# A nanobody against a bacterial zinc-finger domain protein

The surface covered by this nanobody is made of strands and a neighbouring helix rich in hydrophobic side chains, bordered by loops that carry acidic residues. It belongs to a bacterial transcription factor zinc-finger domain-containing protein.

Target sequence: MECPVCKEPMIILELDEVEIDYCAQCSGIWLDSGELELLLGEAGESLALEKAEVGEKSLRCPICMRKMKKVYMGSEKVLIDSCPAGHGLWFDEGELHQVILAASGPESRIASLLKSMFEDLEKK

Starting nanobody: QLQLVESGGGLVQAGGSMRLSCAASGSISGDLMGWHRQAPGKQRELVAAILGVFTRYDDSVKGRFTISRDNTKNTVYLQMNSLKVEDTAVYYCARIVYSGGYYNYWGQGTQVTVSS

A model of the two together, with the target as the first chain:
Amino acid sequence: MECPVCKEPMIILELDEVEIDYCAQCSGIWLDSGELELLLGEAGESLALEKAEVGEKSLRCPICMRKMKKVYMGSEKVLIDSCPAGHGLWFDEGELHQVILAASGPESRIASLLKSMFEDLEKK
Amino acid sequence: QLQLVESGGGLVQAGGSMRLSCAASGSISGDLMGWHRQAPGKQRELVAAILGVFTRYDDSVKGRFTISRDNTKNTVYLQMNSLKVEDTAVYYCARIVYSGGYYNYWGQGTQVTVSS
């Protein structure tokens, strides 16, 4: 599976049987349909999606190559890309941590585990 | 410029356990880090990788090996359990970088020998 931004092969990584595809070039993350819900558990049930009308260039789904839609996710309105065929979600560097923090709070196990990963990426 | 130094290798009986350490000269937070191994006459192969809390393992070591990190010590670990003779190799810590291709910045390696 290729990065929607860099067009380079992505690396499959896991946490608690949740798989992510990670781009080592741009630090973006792809989640297949259903993976975010597994990662968040019940916290993900309240996660709102809203269509975003922004002028940014569309990325293509790495599975079906259709233009992805920009959507706001959660109360912090994190701007992500969503495949219109429902294949998955694309998160730019740090966006997955922002979504998890907003949905689960700063003291959640998952938010705490991801904090050091995304904190140091932002410092680069 | 980042220096990696492996330690913790040695001789161990089959079925035993061993923990390898990889001390970095600077911060490794946010980096994709890995353990590779090279048996005599074979190519160096990825054993495990870690990015934050996300991990990847070669199928031959799943359930037996655990990669972890301690950001306060700038150290990556490989906990190896249920060791087998075929795990005998020189183990290398690596910082894995993408720049027009994948590149590994290696440490010196540490020998692990599993006797039956």

All structures and binding outcomes here are predicted, not measured. Residues are numbered sequentially along each chain, not by an antibody scheme, and belong to the nanobody unless marked as the target's.

## CDR2, CDR3 and the target strands

The first variant puts tyrosine in place of Phe54 and glutamate in place of Arg56, both in CDR2, and scores far below the starting design. Phe54 lies against target Leu13, Glu14, Leu15, Ile20, Leu114 and Met117, while Arg56 only grazes the strand. The variant has no reliable pose. Burying a hydroxyl among hydrocarbon side chains may be costly, as may adding negative charge near an acidic target.

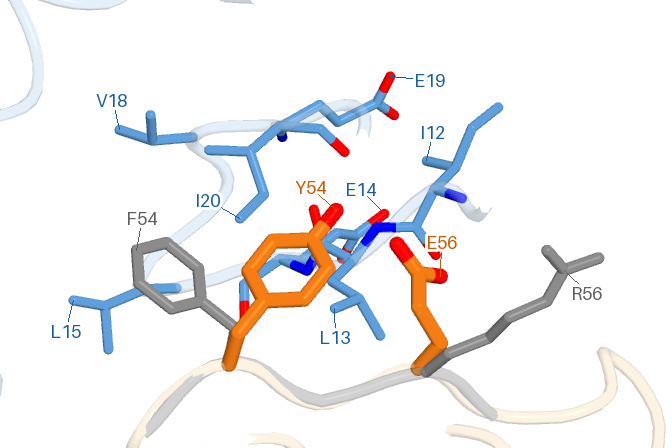
Tyrosine in place of Phe54 and glutamate in place of Arg56, overlaid on the earlier pose, with old side chains gray, new ones orange and target residues, including Leu13, Leu15 and Ile20, blue. Throughout, dashed lines are the polar contacts of just the one model drawn; some don't hold up in repeat predictions, and the text doesn't count them.

With tyrosine in place of both Arg56 and CDR3's Ser99, predicted binding is improved. Tyr56 rests on target Ile11, and Tyr99 covers target Pro9 and Ile11 where serine had no lasting contact. The rings plausibly suit this nonpolar patch. Elsewhere, Leu32 gains target Leu13 and Tyr22, although Tyr98 leaves target Ala24 and Gln25, and Asp31 approaches the like-charged target Asp120. This variant becomes the running best.

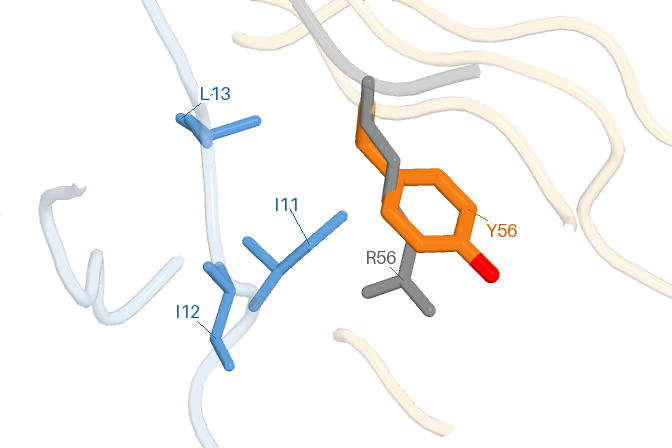
Tyrosine in place of Arg56, beside target Ile11, Ile12 and Leu13.

## CDR1 and the acidic loop

Aspartate in place of Ser29 in CDR1, with arginine in place of Tyr57 in CDR2, is expected to reduce affinity greatly. Ser29 hydrogen-bonds to target Glu119, whereas Tyr57 has no stable partner. Aspartate might be repelled by that glutamate, but the variant cannot be placed confidently, so the cause remains uncertain.

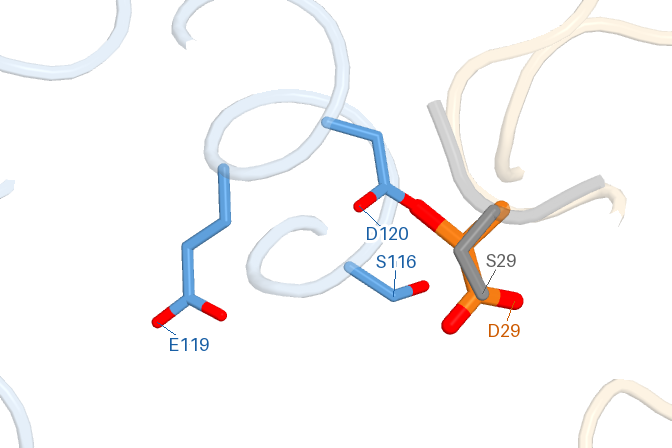
Aspartate in place of Ser29, near target Ser116, Glu119 and Asp120.

Lysine in place of Ser29 and arginine in place of Tyr99 give a poorer predicted binder. Lys29 forms salt bridges with target Glu119 and Asp120, but Arg99 gives up the ring's contacts with target Pro9 and Ile11. Salt bridges on a surface compete with water and may not repay the lost packing.

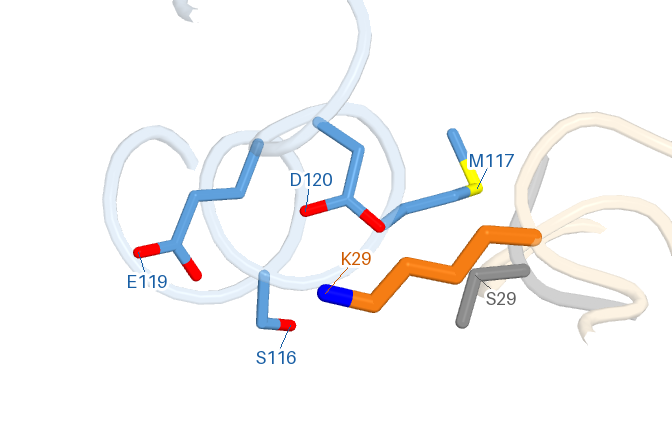
Lysine in place of Ser29, with target Ser116, Met117, Glu119 and Asp120.

## The flanks at CDR3 and CDR1

A variant with arginine in place of Tyr57 and glycine in place of Tyr98 is predicted to bind more tightly. Position 57 has no persistent contact before or after. Tyr98 packs against target Glu8 and hydrogen-bonds to it, whereas Gly98 makes a backbone-to-backbone hydrogen bond with target Ala24. Tyr99 meanwhile trades target Ile11 for Glu8. Removing the side chain may let the CDR3 backbone approach more closely. Both substitutions are carried forward.

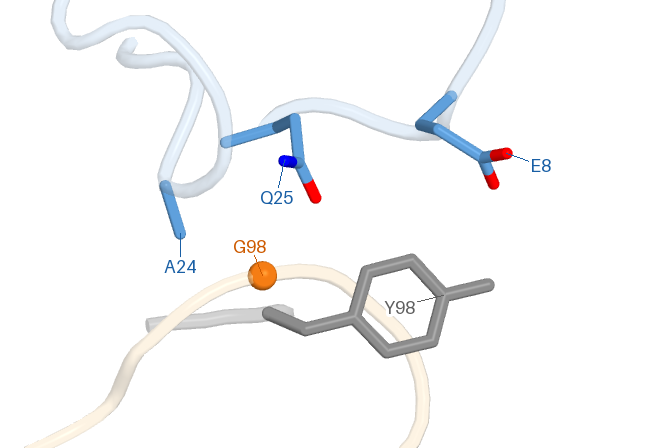
Glycine in place of Tyr98, beside target Glu8, Ala24 and Gln25.

In CDR1, aspartate in place of Ser29 and leucine in place of Asp31 together score above the running best, and both are kept. Position 29 exchanges its hydrogen bond to target Glu119 for packing against target Ser116, and Phe54 gains target Val18. Neither residue at 31 holds a steady contact. Asp29 and Arg57, unfavorable together earlier, now coexist, so their context evidently matters. Perhaps removing Asp31 offsets the new negative charge near the acidic loop.

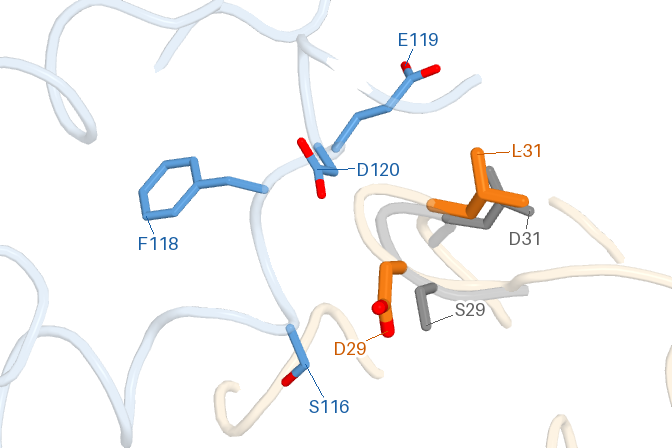
Aspartate in place of Ser29 and leucine in place of Asp31, near target Ser116, Glu119 and Asp120.

Predicted binding is sharply reduced by asparagine in place of Asp29 together with tryptophan in place of CDR3's Ile96. Asn29 hydrogen-bonds to target Glu119 instead of resting on Ser116, and Trp96 reaches target Ile11 and Ala24 where isoleucine hardly made contact. However, Gly98 loses its backbone bond and Phe54 loses target Val18. The bulky indole may gain its contacts by displacing more useful ones.

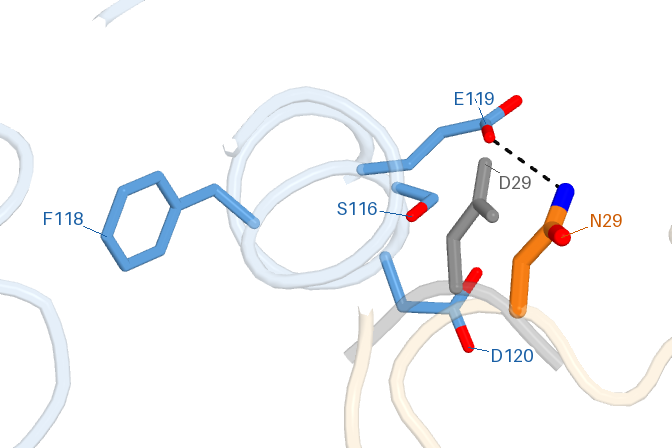
Asparagine in place of Asp29, with target Ser116, Phe118, Glu119 and Asp120.

Threonine in place of Asp29, combined with tryptophan in place of Val97 in CDR3, yields a much poorer predicted binder. Thr29 keeps target Ser116 and adds Glu119, while Trp97, like valine, only brushes the target around Ala24. These contacts do not explain the loss.

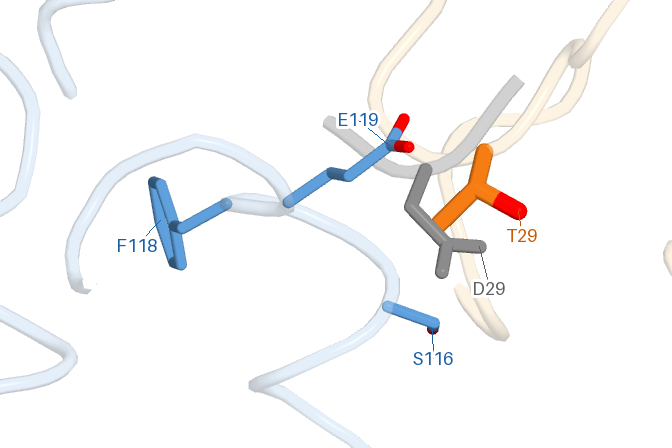
Threonine in place of Asp29, near target Ser116, Phe118 and Glu119.

With serine in place of Asp29 and tyrosine in place of Gly98, the nanobody is predicted to bind far more weakly. Ser29 meets target Leu121 rather than Ser116. Tyr98 lies against target Glu8, which Tyr99 relinquishes, and the backbone bond to target Ala24 disappears. The ring seems a poor exchange for that bond, though serine may share responsibility.

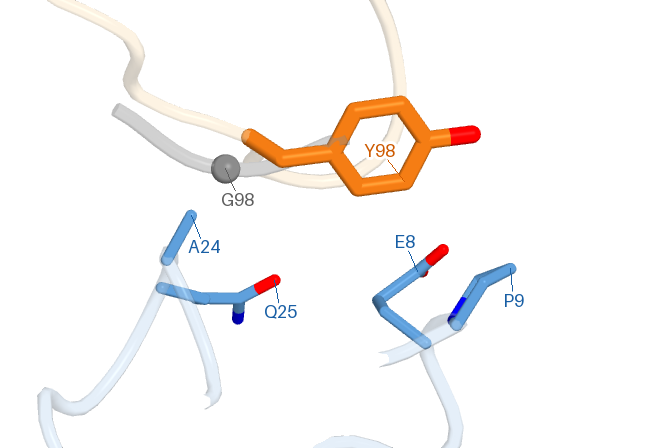
Tyrosine in place of Gly98, with target Glu8, Pro9, Ala24 and Gln25.

Serine in place of CDR1's Gly30, paired with tyrosine in place of Gly98, scores far below the running best. Ser30 retains glycine's backbone bond to target Ser116 and adds a hydrogen bond to target Asp120. Tyr98 touches target Ala24 without the backbone bond, while Phe54 loses target Val18 and Tyr99 loses target Glu8. The added polar contact apparently cannot compensate.

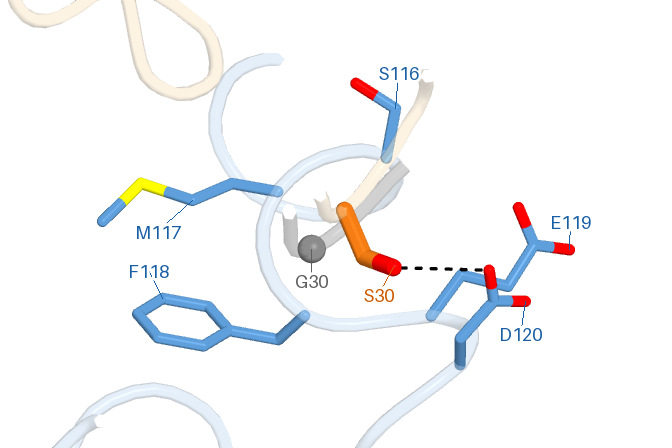
Serine in place of Gly30, alongside target Ser116 through Asp120.

## The hydrophobic centre and its surroundings

Leucine in place of both Phe54 and Ile96 is expected to reduce affinity severely. Phe54 spans the target's strands and helix, whereas Ile96 merely skims target Ala24. No dependable pose emerges. Leucine is hydrophobic, but may be too small to fill the ring's space.

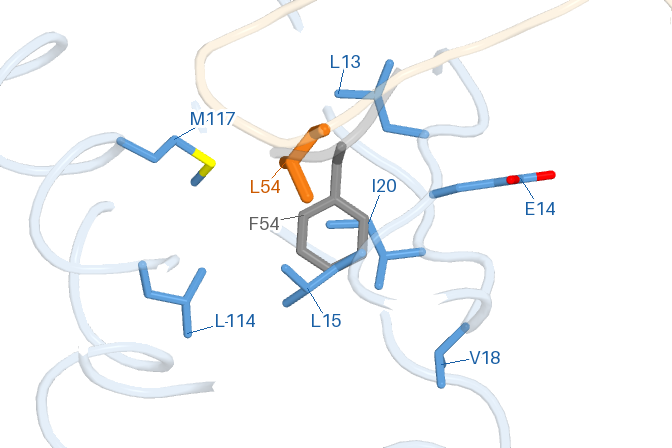
Leucine in place of Phe54, among target Leu13, Leu15, Val18, Ile20, Leu114 and Met117.

When serine in place of Gly30 accompanies leucine in place of Phe54, predicted binding is greatly reduced. Neither the backbone bond at 30 nor the packing at 54 can be assessed, because the pose is unreliable. Ser30 allowed a pose earlier, which makes Leu54 the likelier cause.

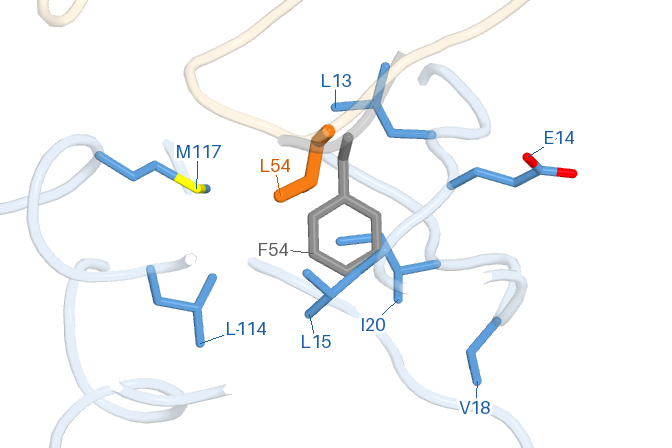
Leucine in place of Phe54, with target residues including Leu13, Glu14, Ile20 and Met117.

Arginine in place of Tyr56 and tyrosine in place of Gly98 make a far poorer predicted binder. Arg56 maintains contact with target Ile11 and hydrogen-bonds to the backbone of target Ile12. Tyr98 bonds to target Glu8 but forfeits the backbone bond to target Ala24, while Asp29 and Tyr99 lose target Ser116 and Pro9, respectively. Every variant restoring Tyr98 loses heavily, which suggests a preference for glycine without isolating it.

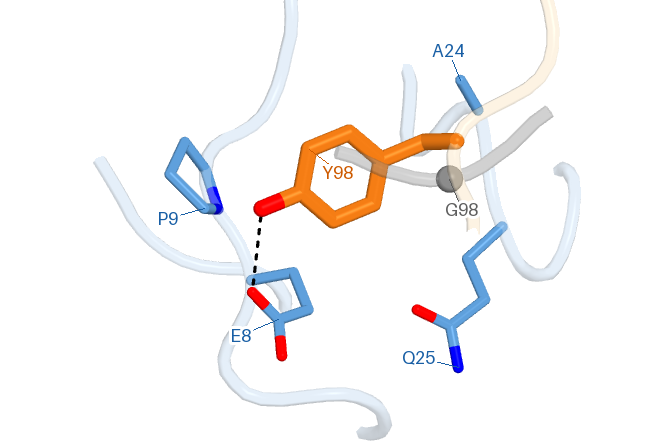
Tyrosine in place of Gly98, near target Glu8, Pro9 and Ala24.

A variant carrying asparagine in place of Asp29 and threonine in place of Gly30 is predicted to bind more weakly. Asn29 makes only glancing contacts. Thr30 meets target Phe118 and hydrogen-bonds to target Asp120, but the backbone bond to target Ser116 is gone. A branched side chain may disfavor the loop shape that glycine permits.

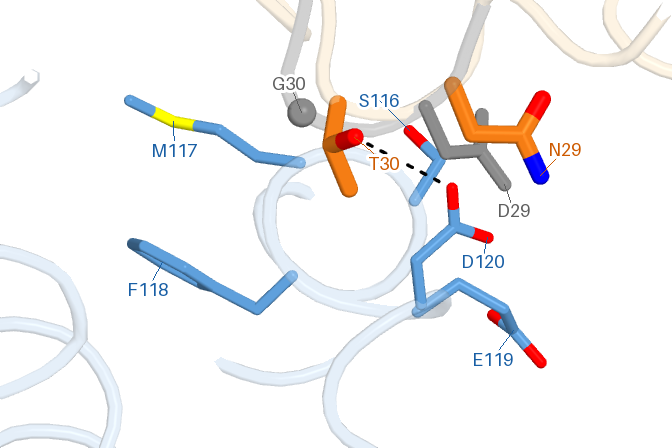
Threonine in place of Gly30 and asparagine in place of Asp29, alongside target Ser116 through Asp120.

Phenylalanine in place of CDR2's Leu51, with isoleucine in place of Val97, scores far below the running best. Phe51 contacts target Leu13, Tyr22 and Met117 just as leucine does, and Ile97 remains marginal. Gly98 loses its backbone bond, and Asp29 nears the negative target Glu119. The extra bulk may disturb the fit without covering new surface.

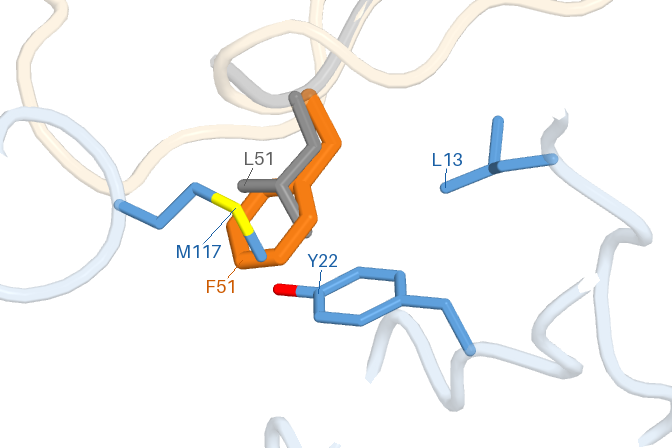
Phenylalanine in place of Leu51, with target Leu13, Tyr22 and Met117.

Within CDR2, valine in place of Gly52 and tryptophan in place of Phe54 are expected to reduce affinity. Val52 presses on target His97 and Met117, where glycine barely reached the surface. Trp54 keeps the strand contacts and hydrogen-bonds to target His97, but exchanges target Leu114 and Met117 for Leu39 and Ile110. The pose shifts, detaching Asp29 and Gly30 from target Ser116, probably because the larger pair does not fit the earlier arrangement.

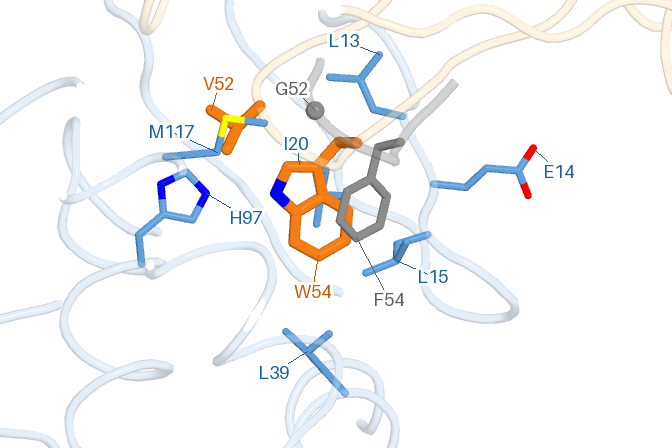
Tryptophan in place of Phe54 and valine in place of Gly52, with target Leu13, Leu15, Leu39, His97 and Met117.

## The whole interface

The overall best design carries Asp29, Leu31, Tyr56, Arg57, Gly98 and Tyr99. It is a far better predicted binder than the start, and its interface is modelled with moderate confidence.

Final nanobody: QLQLVESGGGLVQAGGSMRLSCAASGSIDGLLMGWHRQAPGKQRELVAAILGVFTYRDDSVKGRFTISRDNTKNTVYLQMNSLKVEDTAVYYCARIVGYGGYYNYWGQGTQVTVSS

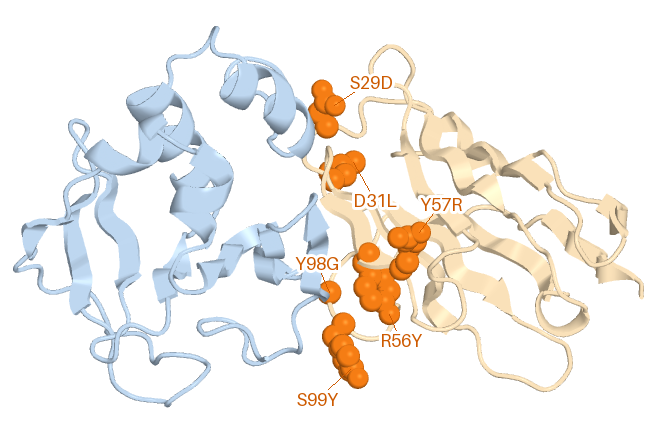
The final complex, with the target pale blue, the nanobody pale orange and side chains that differ from the start as orange spheres.

The predictions favor a closely fitted hydrophobic centre: phenylalanine at 54 between the target's strands and helix, supported by the aliphatic Leu32, Leu51 and Val53. Beside it, they favor tyrosines at 56, on target Ile11, and at 99, on target Glu8 and Pro9. Backbone hydrogen bonds join Gly30, Thr55 and Gly98 to target Ser116, Glu14 and Ala24, respectively, with glycine apparently preferred at 30 and 98. Aspartate at 29 is favored in the company of Leu31 and Gly98.

Because the substitutions come in pairs, each individual preference is an inference. Taken together, the predictions argue against replacing Phe54, adding bulk at 51, 52 or 96 through 98, and pursuing peripheral salt bridges or side-chain hydrogen bonds at the expense of packing and backbone pairing.